# Designing a minibinder against bacterial GDP-mannose 6-dehydrogenase

Target sequence: MKRKICVIGLGYVGLPLARLFSTKFETVGFDMNQARVDALMAGHDATFEVSDELLQDAIRNHDFICTTDLKKVEDCNFYVVAVPTPVDENNRPDLKPLWGASETVGKVISKGDIVVYESTVYPGVTEEECLPVVEKVSGLKFNKEFWKIFITTLLASSSEDKVKMR

Starting binder, 67 residues: MRRRFDDDDDDDEEREEAEELFDEALNDVRIYARKRKRRGGRSDGRKFFILLKIVIIIYKILYYLFL

The two are predicted to dock like this:
Amino acid sequence: MKRKICVIGLGYVGLPLARLFSTKFETVGFDMNQARVDALMAGHDATFEVSDELLQDAIRNHDFICTTDLKKVEDCNFYVVAVPTPVDENNRPDLKPLWGASETVGKVISKGDIVVYESTVYPGVTEEECLPVVEKVSGLKFNKEFWKIFITTLLASSSEDKVKMR
Amino acid sequence: MRRRFDDDDDDDEEREEAEELFDEALNDVRIYARKRKRRGGRSDGRKFFILLKIVIIIYKILYYLFL
Repeated sequence: MKRKICVIGLGYVGLPLARLFSTKFETVGFDMNQARVDALMAGHDATFEVSDELLQDAIRNHDFICTTDLKKVEDCNFYVVAVPTPVDENNRPDLKPLWGASETVGKVISKGDIVVYESTVYPGVTEEECLPVVEKVSGLKFNKEFWKIFITTLLASSSEDKVKMR
Repeated sequence: MRRRFDDDDDDDEEREEAEELFDEALNDVRIYARKRKRRGGRSDGRKFFILLKIVIIIYKILYYLFL
């Protein structure tokens, strides 16, 4: 089965990732911020992570779309959660973006789909805070009806940990 | 090609396309590192780490799906 990619969160990581995926896979970028989506579809990334040339190429030549509309997402089968995980002054992660993204995934995920969490939060946070939201909203069961890839992207400059697949 | 039914032709093409994404992501890191060196490290280091994250994400997706 050919993968249809949805990248949830079109910030500093999500947009470049979605643009790159679009060159080889059918790709939809989802973000709740309509102004962000409108600017991107006009061919300009205000964060300057993706050049106007690369963004416009993805839109024109690779059918890349950005949207706030879940109806354009619901036929995807591979969801990449790339929302920010900011920390407060006590280095505790703000999980509200992850919870919101998990609700979004829960509304569109189908049997056999995969959700990828790209996050700087430690292991266990996804299983405890995000997957129950996906299960509750979708009515599907993790490890029986849909699957997860957890990606830890903490690099040596912020911790001593090496990246490992979980 | 001598693929069995469980090695669908779409899976072989998908693997190759994912490998090409990985190569492109690695090349972006190399190009940016060269630009950063020319500027004497004046460019924002955040961009370098963003590109590395993308490489890691694509590597792990490739590994999960095809290895």

None of these binders was made or tested, and all structures and binding effects are predictions.

## Candidate 1: R to Y at position 4

With R to Y at position 4, predicted binding stayed put. This position lay in the binder's N-terminal loop, where neither arginine nor tyrosine held a steady contact with the target. The starting design remained the baseline.

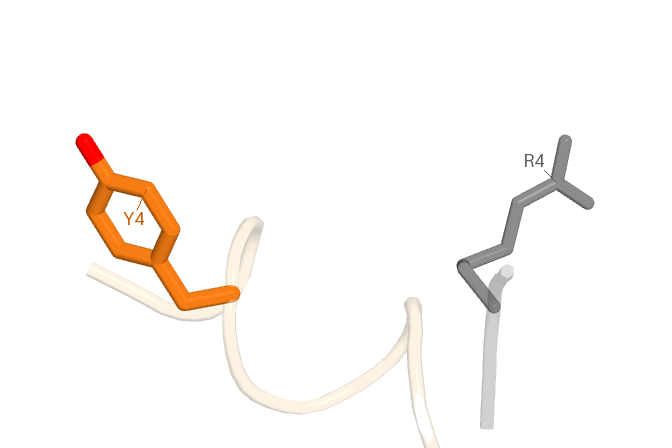
R to Y at position 4, with the old binder laid onto the new pose and no target residue near enough to draw; close-ups show old side chains in gray, new ones in orange and target residues in blue. Here and below, any dashes link polar atoms that lie close in one sampled model; the text counts only contacts that most of the models share.

## Candidate 2: F to S at position 49

Modelled binding strength for the variant with F to S at position 49 seemed level with the baseline. Neither side chain at this helix 2 position engaged the target consistently, which probably explained why an aromatic ring could be lost without cost. The substitution was not kept.

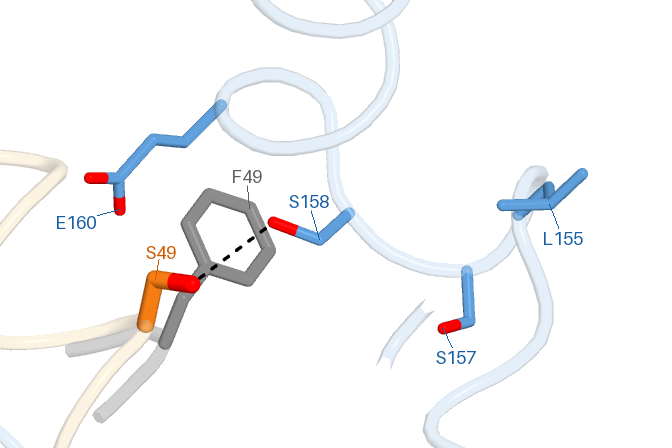
F to S at position 49, with target L155, S157, S158 and E160.

## Candidate 3: E to L at position 17 and E to D at position 24

Against the baseline, E to L at position 17 with E to D at position 24 had the advantage in predicted binding. Both positions lay in helix 1. Binder E17 had formed a salt bridge with target K2 and rested against K24 and F25; leucine gave up the bridge and kept the packing. Binder E24 had paired with target R19 and touched L20, whereas the shorter aspartate only grazed target L20 and K24.

The design thus improved while losing two salt bridges. Exposed charge pairs often contribute little, and leucine may have suited the ring of F25, but neither substitution could be credited alone. This candidate became the baseline.

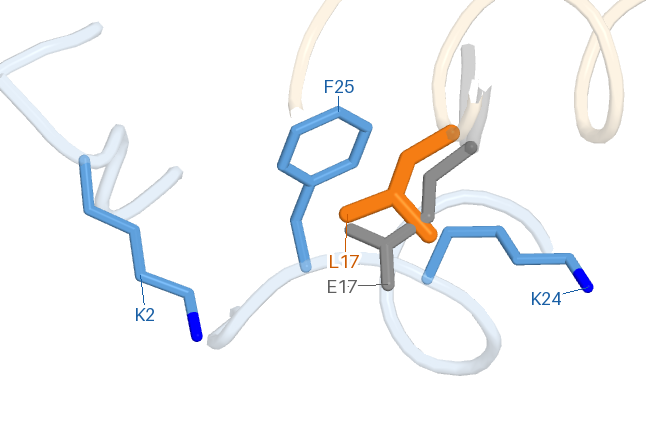
E to L at position 17, with target K2, K24 and F25.

## Candidate 4: L to A at position 21 and K to R at position 53

With L to A at position 21 and K to R at position 53, computed binding held steady. In helix 1, binder L21 had nestled among target L20, F21, K24 and F25, while alanine only brushed L20 and K24. In helix 2, R53 kept the lysine's salt bridge to target E118 and its packing against V13 and T153, and also reached L155.

Elsewhere, binder D24 paired with target K24, and binder I50 and I58 met target V13 and F21, respectively. These gains may have offset the smaller side chain at 21. Neither substitution was carried forward.

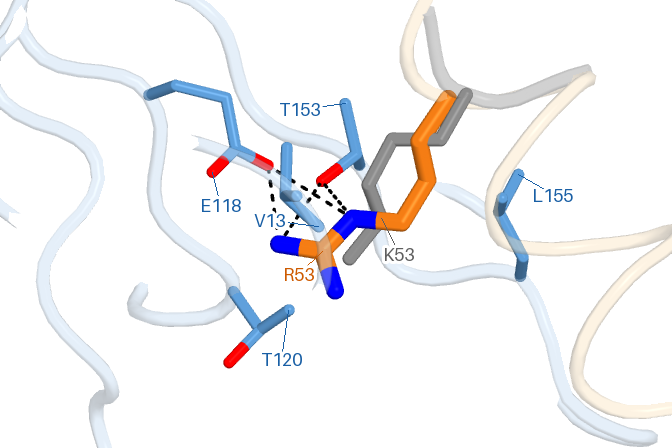
K to R at position 53, with target V13, E118, T120, T153 and L155.

## Candidate 5: K to R at position 53

Predicted binding for K to R at position 53 alone appeared to match the baseline. Arginine preserved the salt bridge with target E118 and the contact with T153, but no longer lay against V13. Either long, positive side chain seemed able to serve the glutamate. The tie also suggested that alanine at 21 had cost little in the previous candidate. The baseline was unchanged.

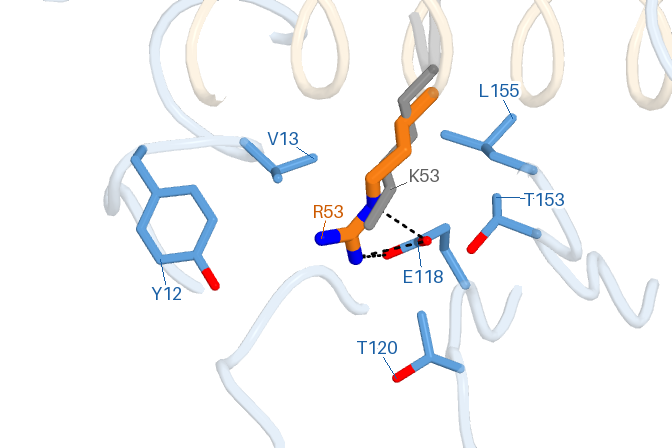
K to R at position 53, with target Y12, V13, E118, T120, T153 and L155.

## Candidate 6: L to K at position 17

Between L to K at position 17 and the baseline, the binding prediction was a tie. Lysine lay against target K24 and F25 just as leucine had, presumably using the hydrocarbon part of its side chain. This helix 1 site therefore did not appear to need a fully nonpolar residue. Leucine was retained.

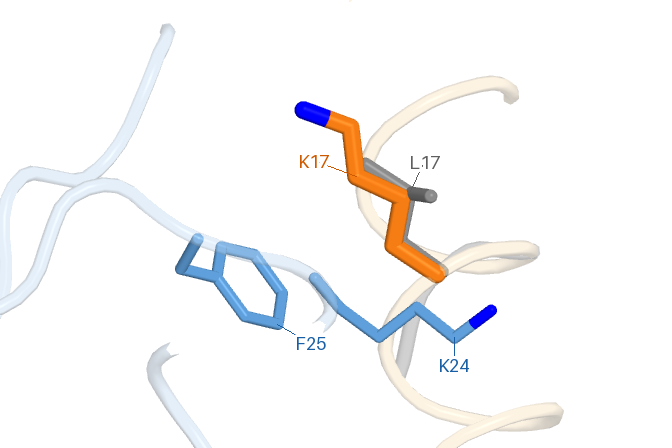
L to K at position 17, with target K24 and F25.

## Candidate 7: L to Y at position 21 and I to M at position 61

With L to Y at position 21 and I to M at position 61, predicted binding fell sharply. Binder L21 in helix 1 had sat among target L20, F21, K24 and F25, and binder I61 in helix 2 had leaned on target F78. The variant could not be placed reliably on the target, so its new contacts were unknown.

A bulky tyrosine may have crowded the leucine's site, and methionine may have fitted less well than isoleucine, but this candidate could not separate the two effects. Both substitutions were dropped.

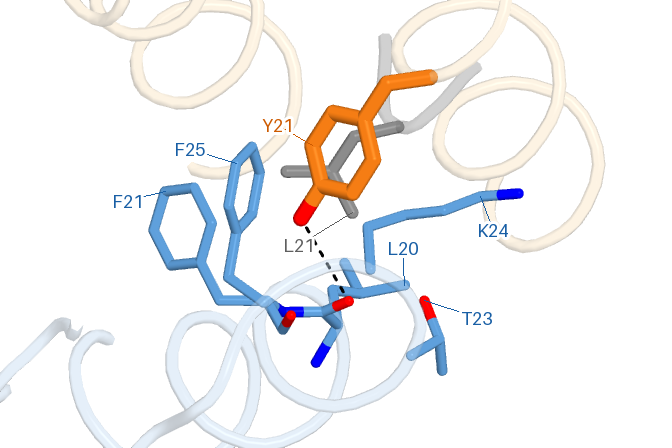
L to Y at position 21, with target L20, F21, T23, K24 and F25.

## Candidate 8: R to M at position 46 and K to P at position 47

Modelled binding for the variant with R to M at position 46 and K to P at position 47 seemed weaker than for the baseline. Neither residue at 46 had a stable target contact, and proline lost the faint contact of binder K47 with target F48 and E49. Binder E14 also gained a salt bridge to target R3.

These small shifts did not explain the decline. Proline lacks a backbone NH and may have disturbed this early stretch of helix 2, or the removal of two positive charges near target E49 may have mattered. The baseline stood.

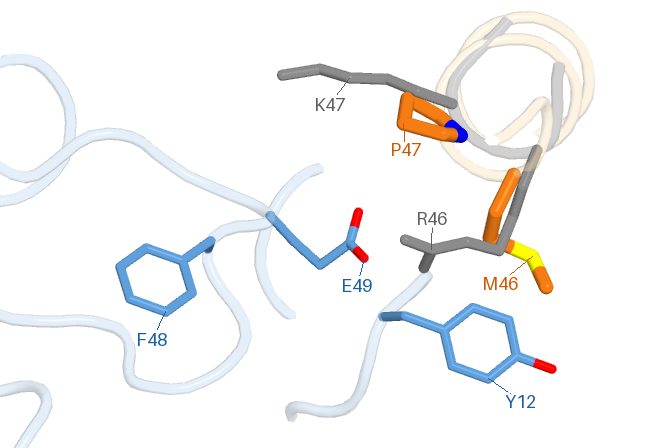
K to P at position 47 and R to M at position 46, with target Y12, F48 and E49.

## Candidate 9: D to Q at position 10, F to R at position 49, K to R at position 53 and Y to A at position 64

Set against the baseline, these four substitutions came out ahead in computed binding. In helix 1, Q10 skimmed target M1 as the aspartate had. In helix 2, F49 had rested on target L155 in the baseline model, and arginine touched it only lightly. Binder R53 kept the bridge to target E118, added a hydrogen bond to its packing on T153, and exchanged V13 for L155. Binder A64 still contacted target I149 without the tyrosine ring, and binder E14 gained a salt bridge with target R3.

The new hydrogen bond was a plausible contributor, but arginine at 53 had only tied on its own, so the gain belonged to the set. All four were carried into the new baseline.

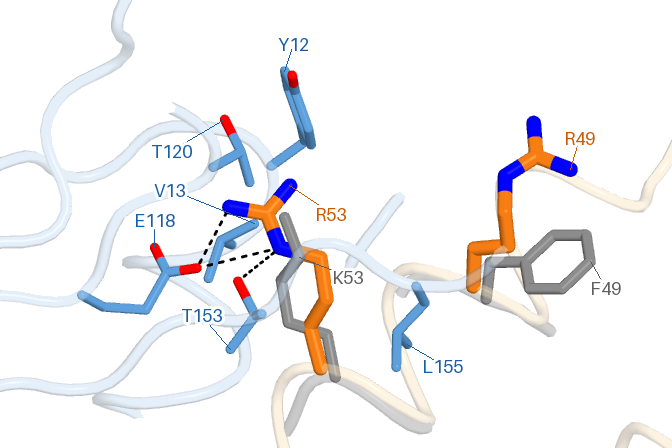
K to R at position 53 and F to R at position 49, with target Y12, V13, E118, T120, T153 and L155.

## Candidate 10: A to L at position 18

With A to L at position 18, predicted binding went up. Alanine in helix 1 had scarcely reached target F25, whereas leucine packed against it. The larger nonpolar side chain probably filled space beside the aromatic ring.

The gain came despite the loss of a hydrogen bond from binder E14 to the backbone of target R3, and of the contacts of binder I58 and L65 with target L17 and F78, respectively. This candidate became the baseline.

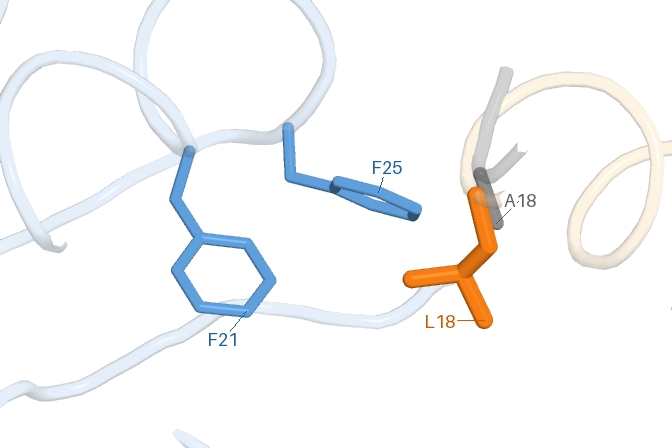
A to L at position 18, with target F21 and F25.

## Candidate 11: I to M at position 61

Computed binding strength with I to M at position 61 seemed lower than for the baseline. In helix 2, isoleucine had contacted target F78 and I151. Methionine kept F78 but traded I151 for F21, while binder L65 regained F78. The compact, branched isoleucine may have fitted these target strands better than a flexible chain, and it was retained.

The decline was milder than in candidate 7, which suggested that tyrosine at 21 had added to that loss, although the baselines differed.

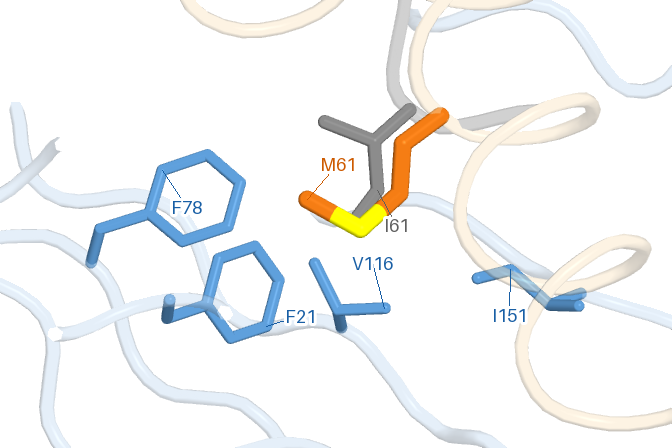
I to M at position 61, with target F21, F78, V116 and I151.

## Candidate 12: R to P at position 3

Comparing R to P at position 3 with the baseline gave a draw in predicted binding. Neither residue made a lasting target contact, and the binder's loop probably accommodated proline more easily than a helix would. The substitution was not adopted.

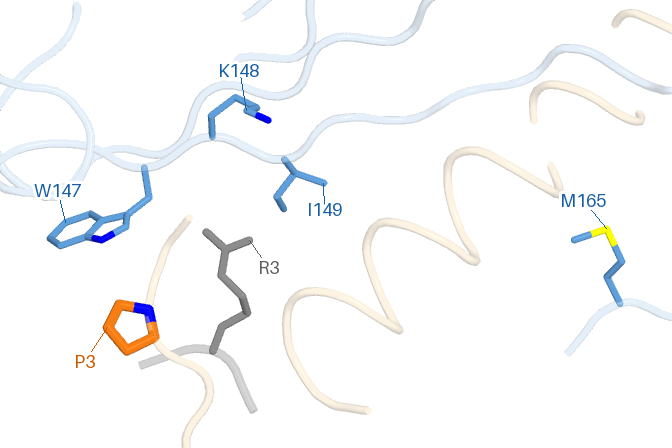
R to P at position 3, with target W147, K148, I149 and M165.

## Candidate 13: R to Y at position 4

With R to Y at position 4, now on the updated baseline, modelled binding was essentially unchanged. As before, neither side chain at this loop position settled on the target, leaving the ring no evident partner. Arginine stayed.

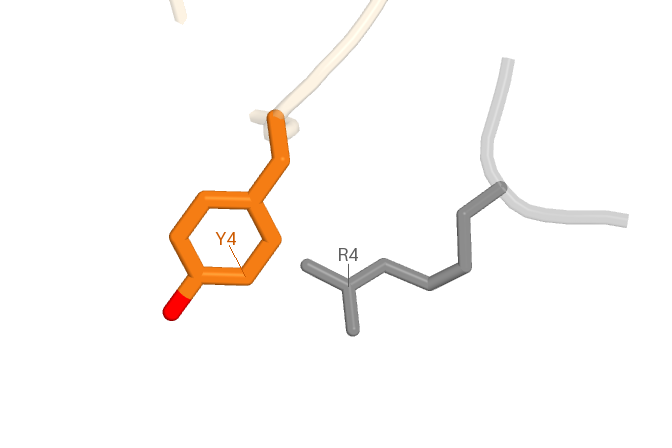
R to Y at position 4, with the old binder laid onto the new pose and no target residue close enough to show.

## Candidate 14: K to Q at position 60

Predicted binding for the variant with K to Q at position 60 looked on a par with the baseline. Both side chains reached from helix 2 to target I151, and glutamine added a hydrogen bond to the backbone of target T152. That bond may merely have replaced one to water. Lysine was kept.

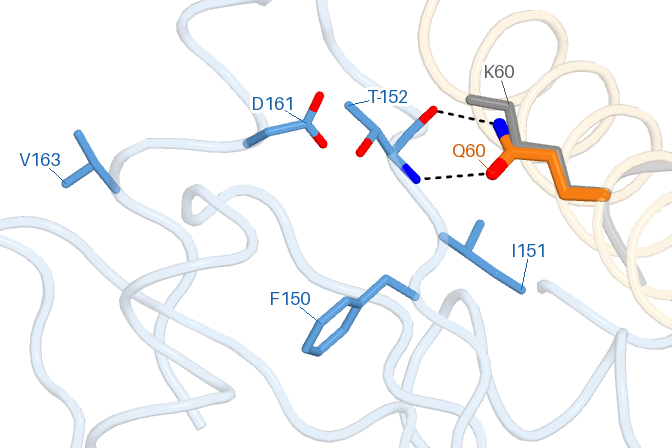
K to Q at position 60, with target F150, I151, T152, D161 and V163.

## Candidate 15: I to L at position 50

Between I to L at position 50 and the baseline, neither had the edge in computed binding. Leucine kept this helix 2 position against target Y12 and added V13, while the backbone of binder R46 gained a hydrogen bond to Y12. The two isomers seemed to cover the tyrosine about equally well, and the baseline was unchanged.

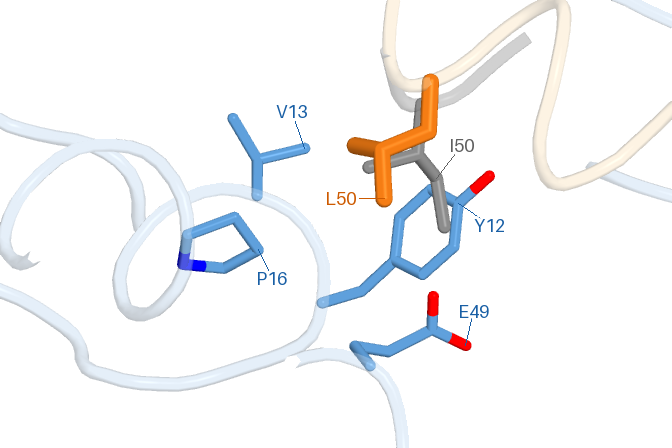
I to L at position 50, with target Y12, V13, P16 and E49.

## Candidate 16: F to W at position 5, K to E at position 47, I to N at position 61 and Y to N at position 63

With these four substitutions, predicted binding dropped steeply, and no dependable bound arrangement emerged. In the baseline, the binder's loop residue F5 had rested on target I114 and W147. In helix 2, K47 had grazed target F48 and E49, I61 had contacted target F78 and I151, and Y63 had no regular partner.

Polar asparagine at 61 was a likely liability on a hydrophobic surface. Glutamate at 47 could also have repelled target E49, and tryptophan could have been too large at 5. No single cause was isolated, and all four were discarded.

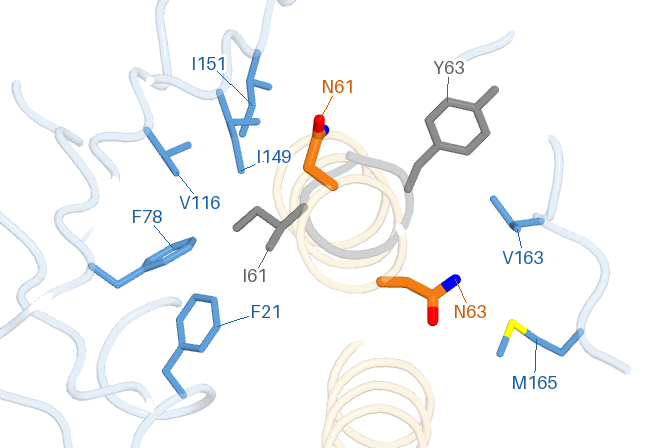
I to N at position 61 and Y to N at position 63, with target F21, F78, V116, I149, I151, V163 and M165.

## Candidate 17: R to P at position 3 and K to Q at position 60

Modelled binding with R to P at position 3 and K to Q at position 60 seemed level with the baseline. The loop proline again had no steady partner, and the helix 2 glutamine again lay on target I151 and bonded to the backbone of T152. The pair behaved as each had separately, and neither was kept.

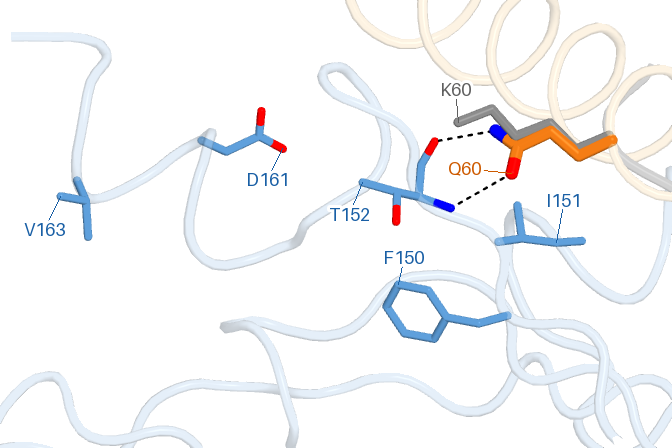
K to Q at position 60, with target F150, I151, T152, D161 and V163.

## The final design

Candidate 10 was the best overall, with a confidently modelled interface and far better predicted binding than the start. It carried Q10, L17, L18, D24, R49, R53 and A64.

Final sequence: MRRRFDDDDQDDEERELLEELFDDALNDVRIYARKRKRRGGRSDGRKFRILLRIVIIIYKILYALFL

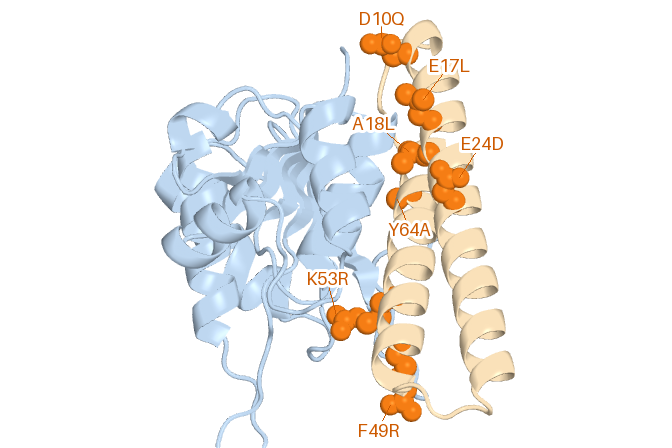
The whole final complex, with the target in pale blue, the binder in pale orange and side chains that differ from the start as orange spheres.

## What the predictions favored for this target

The predictions favored two helices presenting mostly nonpolar side chains. On helix 1, binder L17, L18 and L21 gathered around target F25, with L21 also reaching L20, F21 and K24. Leucine in place of alanine at 18 was the only gain traced to a single substitution. Position 17 also accepted lysine, and 21 tolerated alanine alongside R53. Around this patch, binder E14 and E20 paired with target R3 and K24, and Q10 bonded to the backbone of target M1.

On helix 2, position 61 favored isoleucine against target F78 and I151. Position 53 suited lysine or arginine facing target E118, position 50 took isoleucine or leucine against Y12, and position 60 took lysine or glutamine over I151. Alanine sufficed at 64 beside target I149. Binder I54 and I57 covered target P16, L17 and I151, and loop residue F5 met I114 and W147, though none of these three was varied alone.

The predictions argued against methionine at 61. Tyrosine at 21, proline or glutamate at 47 and asparagine at 61 also looked risky, but appeared only in combinations. The substitutions at loop positions 3 and 4 offered nothing, and extra contacts at 50 and 60 did not by themselves improve predicted binding.